Biochemist: The target is a cytoplasmic protein from Gammaproteobacteria.

Target sequence: MENVEKAHGHSANHRREIEKSEICGCFYCLSIFTPKEIVDWCDVYADEVGGLKYGHTAICPKCSIDSVLGSDSGYQITRDFLSQMNSRWF

Starting minibinder sequence: SRNEVKEIFLNVAETMPKGSEFGRDLQEILSEVKRAKTASELRRIYEAAAAKAKSEHGRRYFERLARKL

Modelled complex:
């Protein structure tokens, strides 16, 4: 059993981690994609410099669920691990 | 569009395990979503669902869907 409990903490407020990642995966729909494919973000904080609004949490480009892990988290972005995450959290 | 947001929800609801808190949140509004005829009806359904959601993923998901409408 991988650390699915701890890995969940890497699925929110993780924009910098996602942007450093080579590969990402969604633990709802099990899609694997690159950070550049991510077009939506949530957890926008209105106080950010420059008046620009950007989200801190990646949204899956396939299913729209906030369930994205990036490889920079240290967890393997594989179908097997994403499936274990799915079983625990969905 | 209204149809796009509705289709996204229906696809997710058909693949979600029904035993999870998220799955139950989706199932609770499925009939209402299918019957909704306008964007305003869908927005209200998703806003109400977000307020009642048992799961954090459900709450956040419904809020995003409502904002798209």
């Amino acid at each position: 059993m991988e650390n699915v409990e701890k890995a969940h903490g890497h699925s929110a407020n993780h924009r910098r981690e996602i942007e450093k990642s080579e590969i990402c995966g969604c633990f709802y729909c099990l899609s694997i994609f690159t950070p550049k494919e991510i077009v939506d973000w949530c957890d926008v904080y209105a106080d950010e410099v420059g008046g620009l609004k950007y989200g801190h949490t990646a949204i899956c480009p396939k299913c729209s669920i906030d369930s994205v892990l990036g490889s920079d988290s240290g967890y393997q972005i594989t179908r097997d691990f994403l499936s274990q995450m799915n079983s625990r959290w969905f | 569009s209204r149809n796009e947001v509705k289709e996204i929800f229906l696809n997710v609801a058909e693949t979600m395990p029904k035993g999870s808190e998220f799955g139950r949140d989706l199932q609770e509004i499925l009939s209402e979503v299918k019957r909704a005829k306008t964007a305003s009806e869908l927005r209200r359904i998703y806003e109400a669902a977000a307020a009642k959601a048992k799961s954090e993923h459900g709450r956040r998901y419904f809020e995003r869907l409502a904002r798209k409408l």

Structural biologist: Every structure and every change in binding I describe is a computed prediction rather than a measurement.

Biochemist: What does the binder edit R60->Q do?

Structural biologist: Predicted affinity falls sharply. R60, on the binder's fourth helix, forms salt bridges with the target's D43 and D66, whereas the glutamine version cannot be placed reliably on the target. A shorter, neutral side chain is probably a poor partner for those two carboxylates. The starting design remains the incumbent.

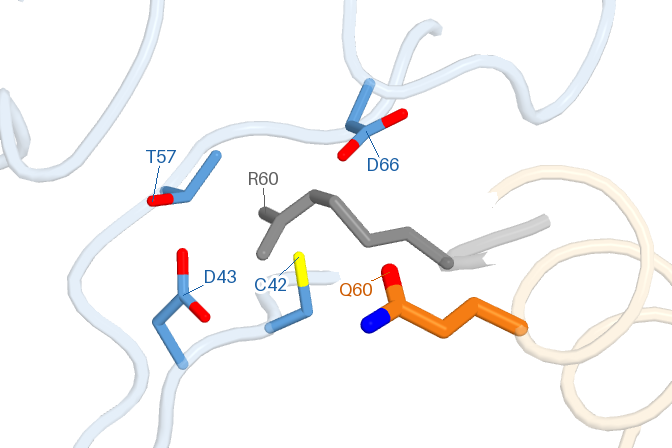
R60->Q near target C42, D43, T57 and D66, with the old side chain gray, the new one orange and target residues blue. Each close-up shows one of several predicted models, with close polar atoms joined by dashes; the discussion ignores those that don't recur across predictions.

Biochemist: And H57->Y, on the same helix?

Structural biologist: The predicted effect is positive, and this candidate becomes the incumbent. Histidine hydrogen-bonds to the target's H8 and rests against D66 and F90. Tyrosine keeps all that and also reaches target I65, although binder R60 fits less closely against D66. The larger ring seems to cover this partly hydrophobic patch better.

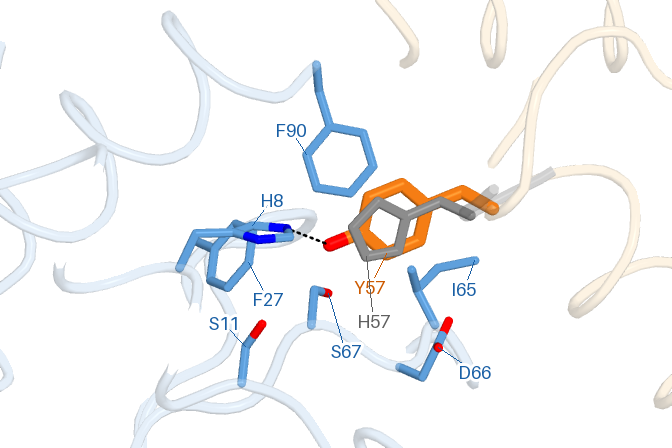
H57->Y among target residues including H8, I65, D66 and F90.

Biochemist: What about R60->P together with Y61->A?

Structural biologist: Predicted binding is greatly reduced, and no dependable bound arrangement emerges. Proline removes the charge facing target D43 and D66 and may distort helix 4. Alanine removes the ring that lies against target S64 and I65. Either could contribute.

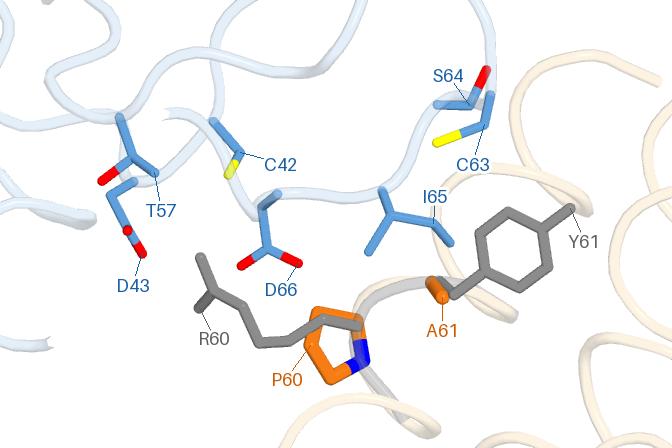
R60->P and Y61->A overlaid on the earlier pose, near target D43, S64, I65 and D66.

Biochemist: How does V12->K with R60->Q fare?

Structural biologist: It is computed to be very unfavorable, leaving the binder's placement uncertain. V12, on helix 1, touches target Y28 and C63 and makes a backbone hydrogen bond to Y28. Lysine might suit that spot poorly, but R60->Q is already damaging alone, so I can't judge lysine separately.

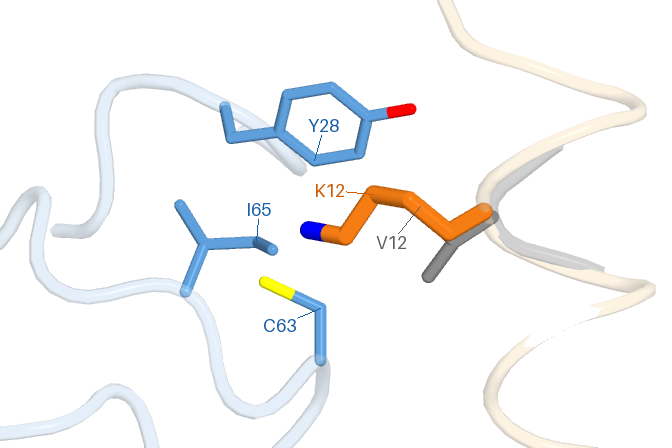
V12->K overlaid on the earlier pose, beside target Y28, C63 and I65.

Biochemist: On helix 2, what comes of F22->M?

Structural biologist: Predicted affinity falls. Phenylalanine nestles against the target's Y28, I65 and F90, while methionine reaches only I65 and F90. Binder V12 also loses its backbone hydrogen bond to Y28, though binder Y57 picks up target F27. Being hydrophobic is apparently not enough here, and the ring's shape probably matters.

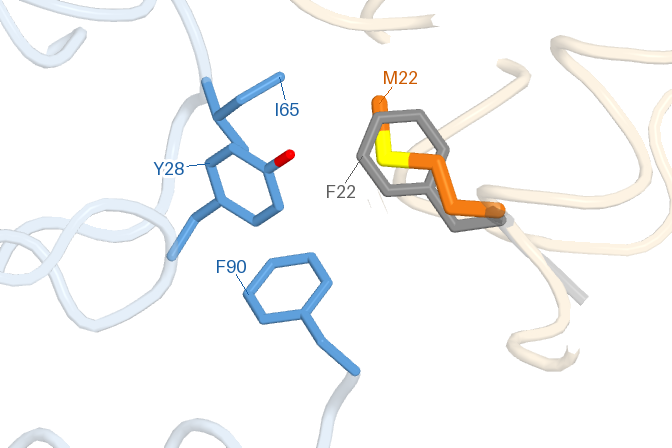
F22->M beside target Y28, I65 and F90.

Biochemist: Suppose the edits are L26->F and R60->I.

Structural biologist: The predicted effect is strongly negative, with no trustworthy model of the complex. L26, on helix 2, only grazes target Y28, and what phenylalanine does there is unclear. Isoleucine cannot replace the salt bridges to target D43 and D66, a plausible cause that this pair doesn't isolate.

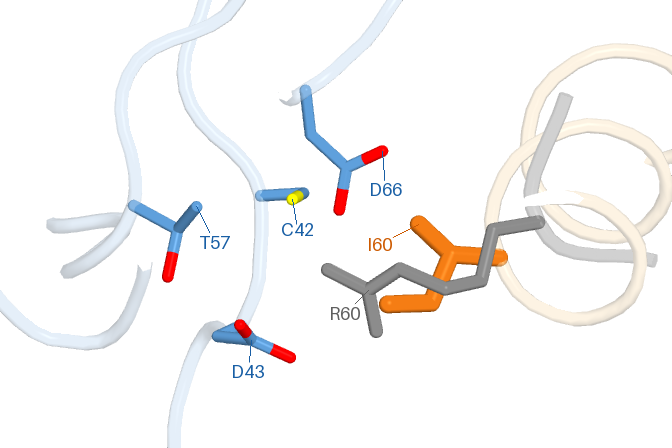
R60->I near target C42, D43, T57 and D66.

Biochemist: And F22->Y combined with R60->G?

Structural biologist: Predicted binding drops steeply, and again the binder finds no convincing position. Tyrosine adds a hydroxyl to the ring facing target Y28, I65 and F90. Glycine gives up the salt bridges and tends to loosen helices. Their shares can't be separated.

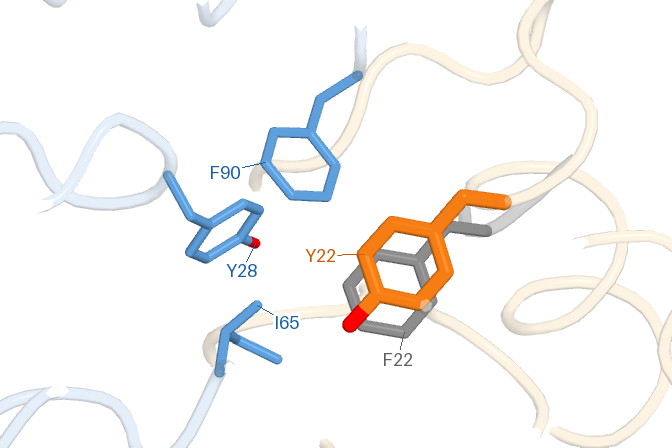
F22->Y beside target Y28, I65 and F90.

Biochemist: What happens with E21->I?

Structural biologist: That edit is computed to be unfavorable. Neither glutamate nor isoleucine at this helix 2 position makes lasting contact with the target, so the contacts don't explain it. The incumbent still carries only H57->Y.

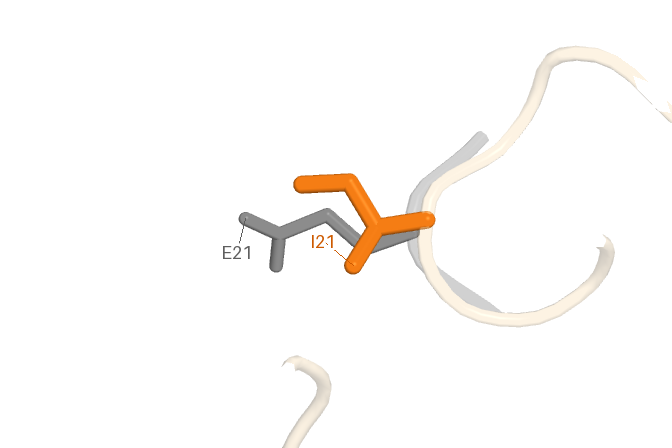
E21->I, with no target residue near enough to draw.

Biochemist: Over on helix 1, how about I8->R?

Structural biologist: Predicted affinity rises substantially, making this the new incumbent. Isoleucine only brushes the target's C63 and S64. Arginine lies along C63 and hydrogen-bonds to S64. Its longer reach and polar tip seem to turn a marginal contact with that loop into a useful one.

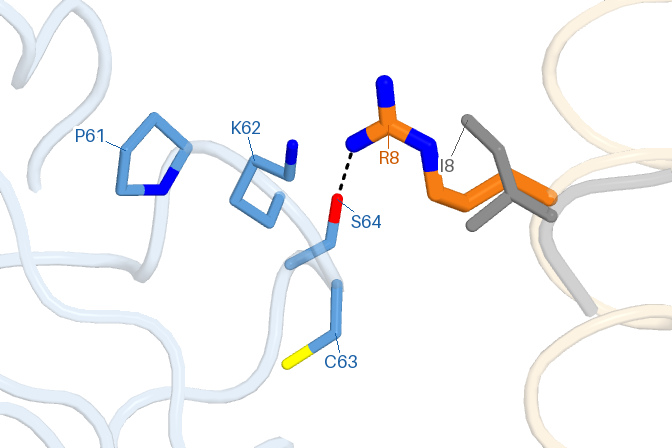
I8->R beside target P61, K62, C63 and S64.

Biochemist: What does Y61->F do on helix 4?

Structural biologist: Predicted binding is essentially unchanged, so the edit isn't kept. Without its hydroxyl, the ring stays on target I65 but leaves S64. Meanwhile, binder V12 gains contact with I65, and binder M16 gains a backbone hydrogen bond to target Y28. These changes may roughly cancel.

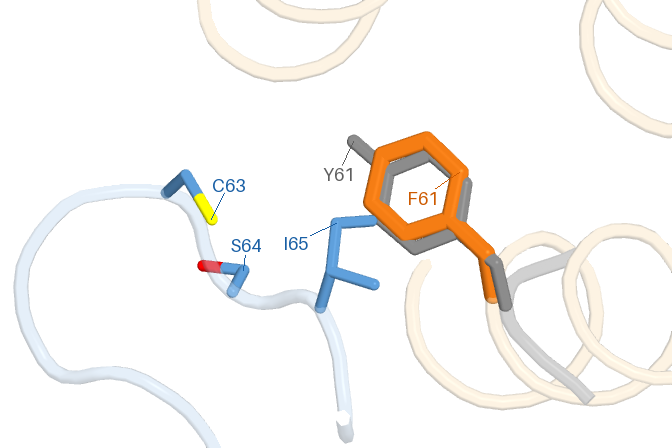
Y61->F near target C63, S64 and I65.

Biochemist: And if T15->I accompanies Y61->F?

Structural biologist: Predicted binding is improved, and both edits join the incumbent. T15, on helix 1, has no consistent partner, whereas isoleucine settles against target Y28 and C29. F61 keeps I65, and the gains at binder V12 and M16 recur. Binder P17 now meets Y28, while M16 gives up its packing against Y28 and F90, and binder R64 sits less snugly on target D66. Since Y61->F alone is neutral, the added hydrophobic contact from I15 probably supplies the benefit, at least alongside F61.

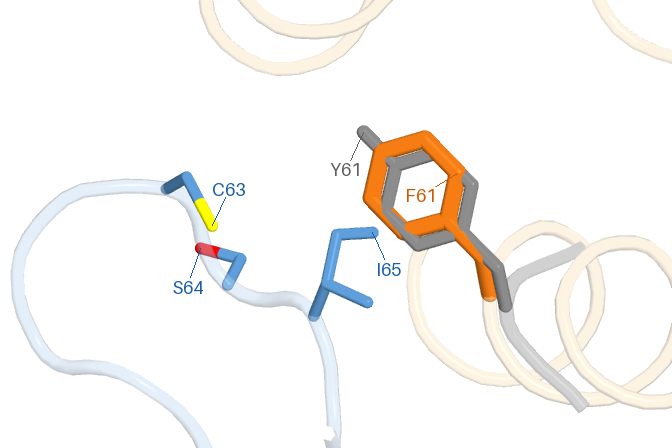
The Y61->F edit of this pair, near target C63, S64 and I65.

Biochemist: How do F22->M and R64->T behave together?

Structural biologist: They are computed to be highly unfavorable. Methionine again loses target Y28. R64, on helix 4, touches target I59, hydrogen-bonds to the backbone of S64 and forms a salt bridge with D66, but short, neutral threonine retains only I59. Binder I15 and P17 also lose contacts, although M16 and R60 regain some. Both edits plausibly contribute.

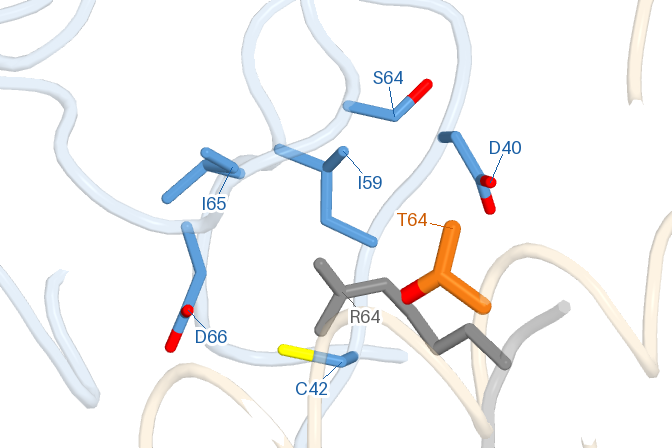
R64->T among target residues including D40, I59, S64 and D66.

Biochemist: What is the result of Y57->K?

Structural biologist: Predicted affinity plunges. Tyrosine hydrogen-bonds to target H8 and covers I65, D66 and F90, while the lysine candidate has no well-defined docking position. Even with acidic D66 nearby, positive charge appears to be no substitute for a hydrogen-bonding ring, which histidine and tyrosine both offer.

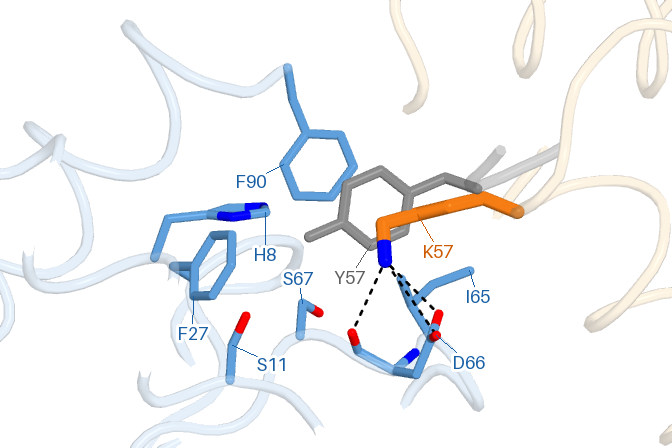
Y57->K among target residues including H8, I65, D66 and F90.

Biochemist: And K18->Q, in the loop after helix 1?

Structural biologist: The predicted effect is about neutral, and the incumbent stays. Lysine only skims target F90, and glutamine has no regular contact, so there seems to be little at stake.

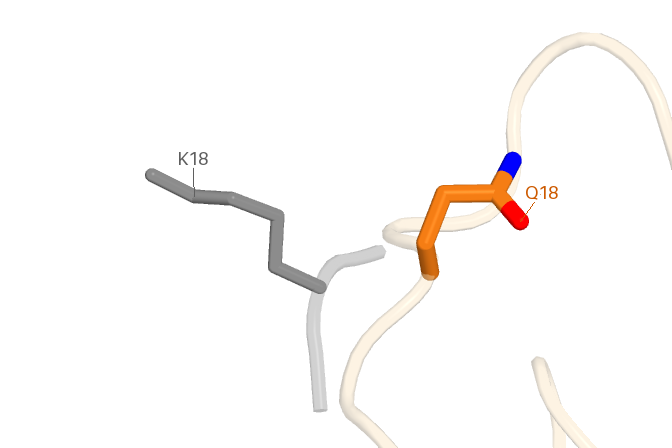
K18->Q, with no target residue close enough to show.

Biochemist: What about P17->K, in that same loop, with F22->M?

Structural biologist: Predicted binding is severely reduced. Proline rests against target Y28 and F90, but lysine holds on to neither. Methionine keeps only target I65, losing Y28 and F90. The binder shifts, and its V12 parts from Y28 and I65. My inference is that P17 and F22 together help seat the binder on the target's aromatic rings.

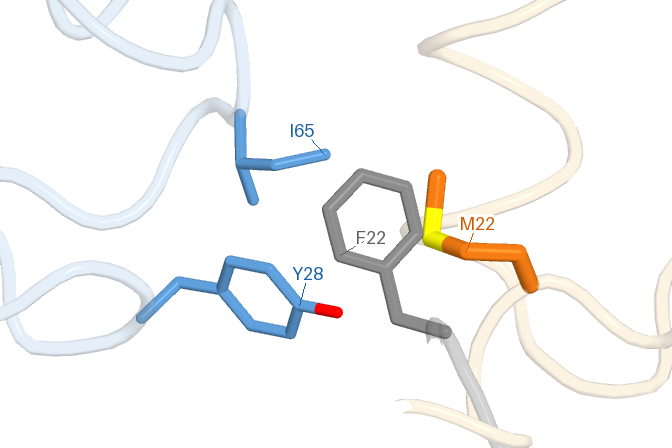
F22->M near target Y28 and I65, with the old binder overlaid on the new pose.

Biochemist: How does F22->Y fare by itself?

Structural biologist: The predicted effect is large and negative. Tyrosine retains target I65 and F90 but loses Y28. Binder P17 comes away from Y28 and F90, and V12 from I65, though M16 regains packing against Y28. The extra hydroxyl may be too bulky or too polar for this hydrophobic cluster.

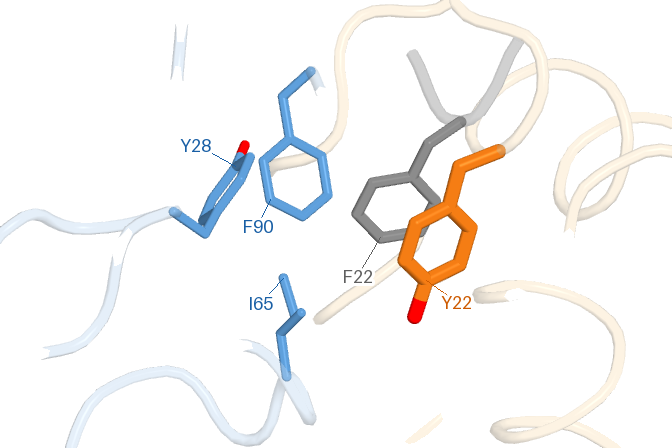
F22->Y with target Y28, I65 and F90.

Biochemist: And F22->I with R60->Y?

Structural biologist: Predicted affinity falls a long way, and the binder docks differently. Isoleucine keeps only target F90, abandoning Y28 and I65. Tyrosine lies against target H8, and the salt bridges to D43 and D66 are gone. Disturbing both the hydrophobic and the charged contacts probably explains the rearrangement.

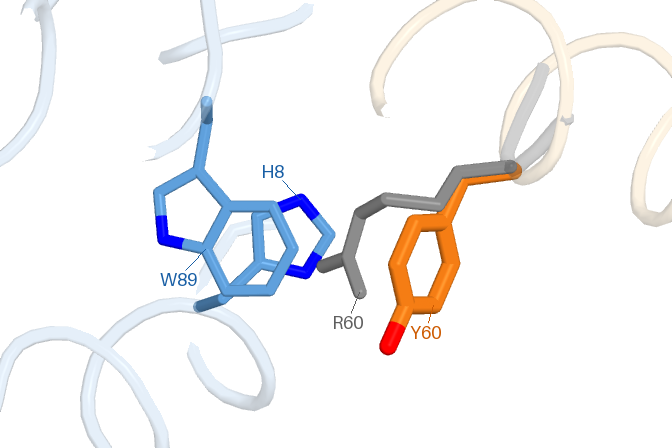
R60->Y near target H8 and W89, with the old binder overlaid on the new pose.

Biochemist: Which design comes out best overall?

Structural biologist: The one carrying I8->R, T15->I, H57->Y and Y61->F. Its predicted binding is much improved over the start, and its interface is modelled with confidence.

Final sequence: SRNEVKERFLNVAEIMPKGSEFGRDLQEILSEVKRAKTASELRRIYEAAAAKAKSEYGRRFFERLARKL

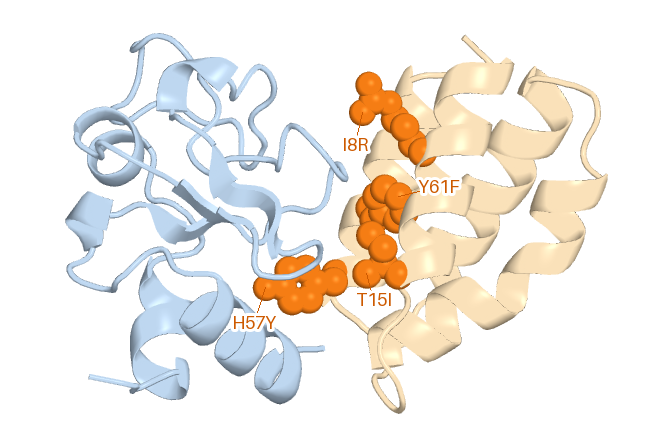
The whole final complex, with the target pale blue, the binder pale orange and side chains that differ from the start as orange spheres.

Biochemist: So what does this target want from a binder?

Structural biologist: The predictions favor close hydrophobic cover of the target's Y28, I65 and F90. On the binder, that means phenylalanine at 22, supported by V12, I15 and P17, with either phenylalanine or tyrosine at 61. Backbone hydrogen bonds link binder V12 and M16 to Y28, and binder S20 bonds to the backbone of F90. Tyrosine is preferred at 57, where it combines packing with a hydrogen bond to target H8, and arginine at 8, where it reaches target S64.

They also favor positive charge facing the target's aspartates: R60 for D43 and D66, R64 for D66, and K68 for D40. The evidence is firmest for R60, since R64 changes only alongside another edit and K68 is untested. They argue against replacing R60, putting lysine at 57 or isoleucine at 21, and exchanging F22 even for something as similar as methionine or tyrosine.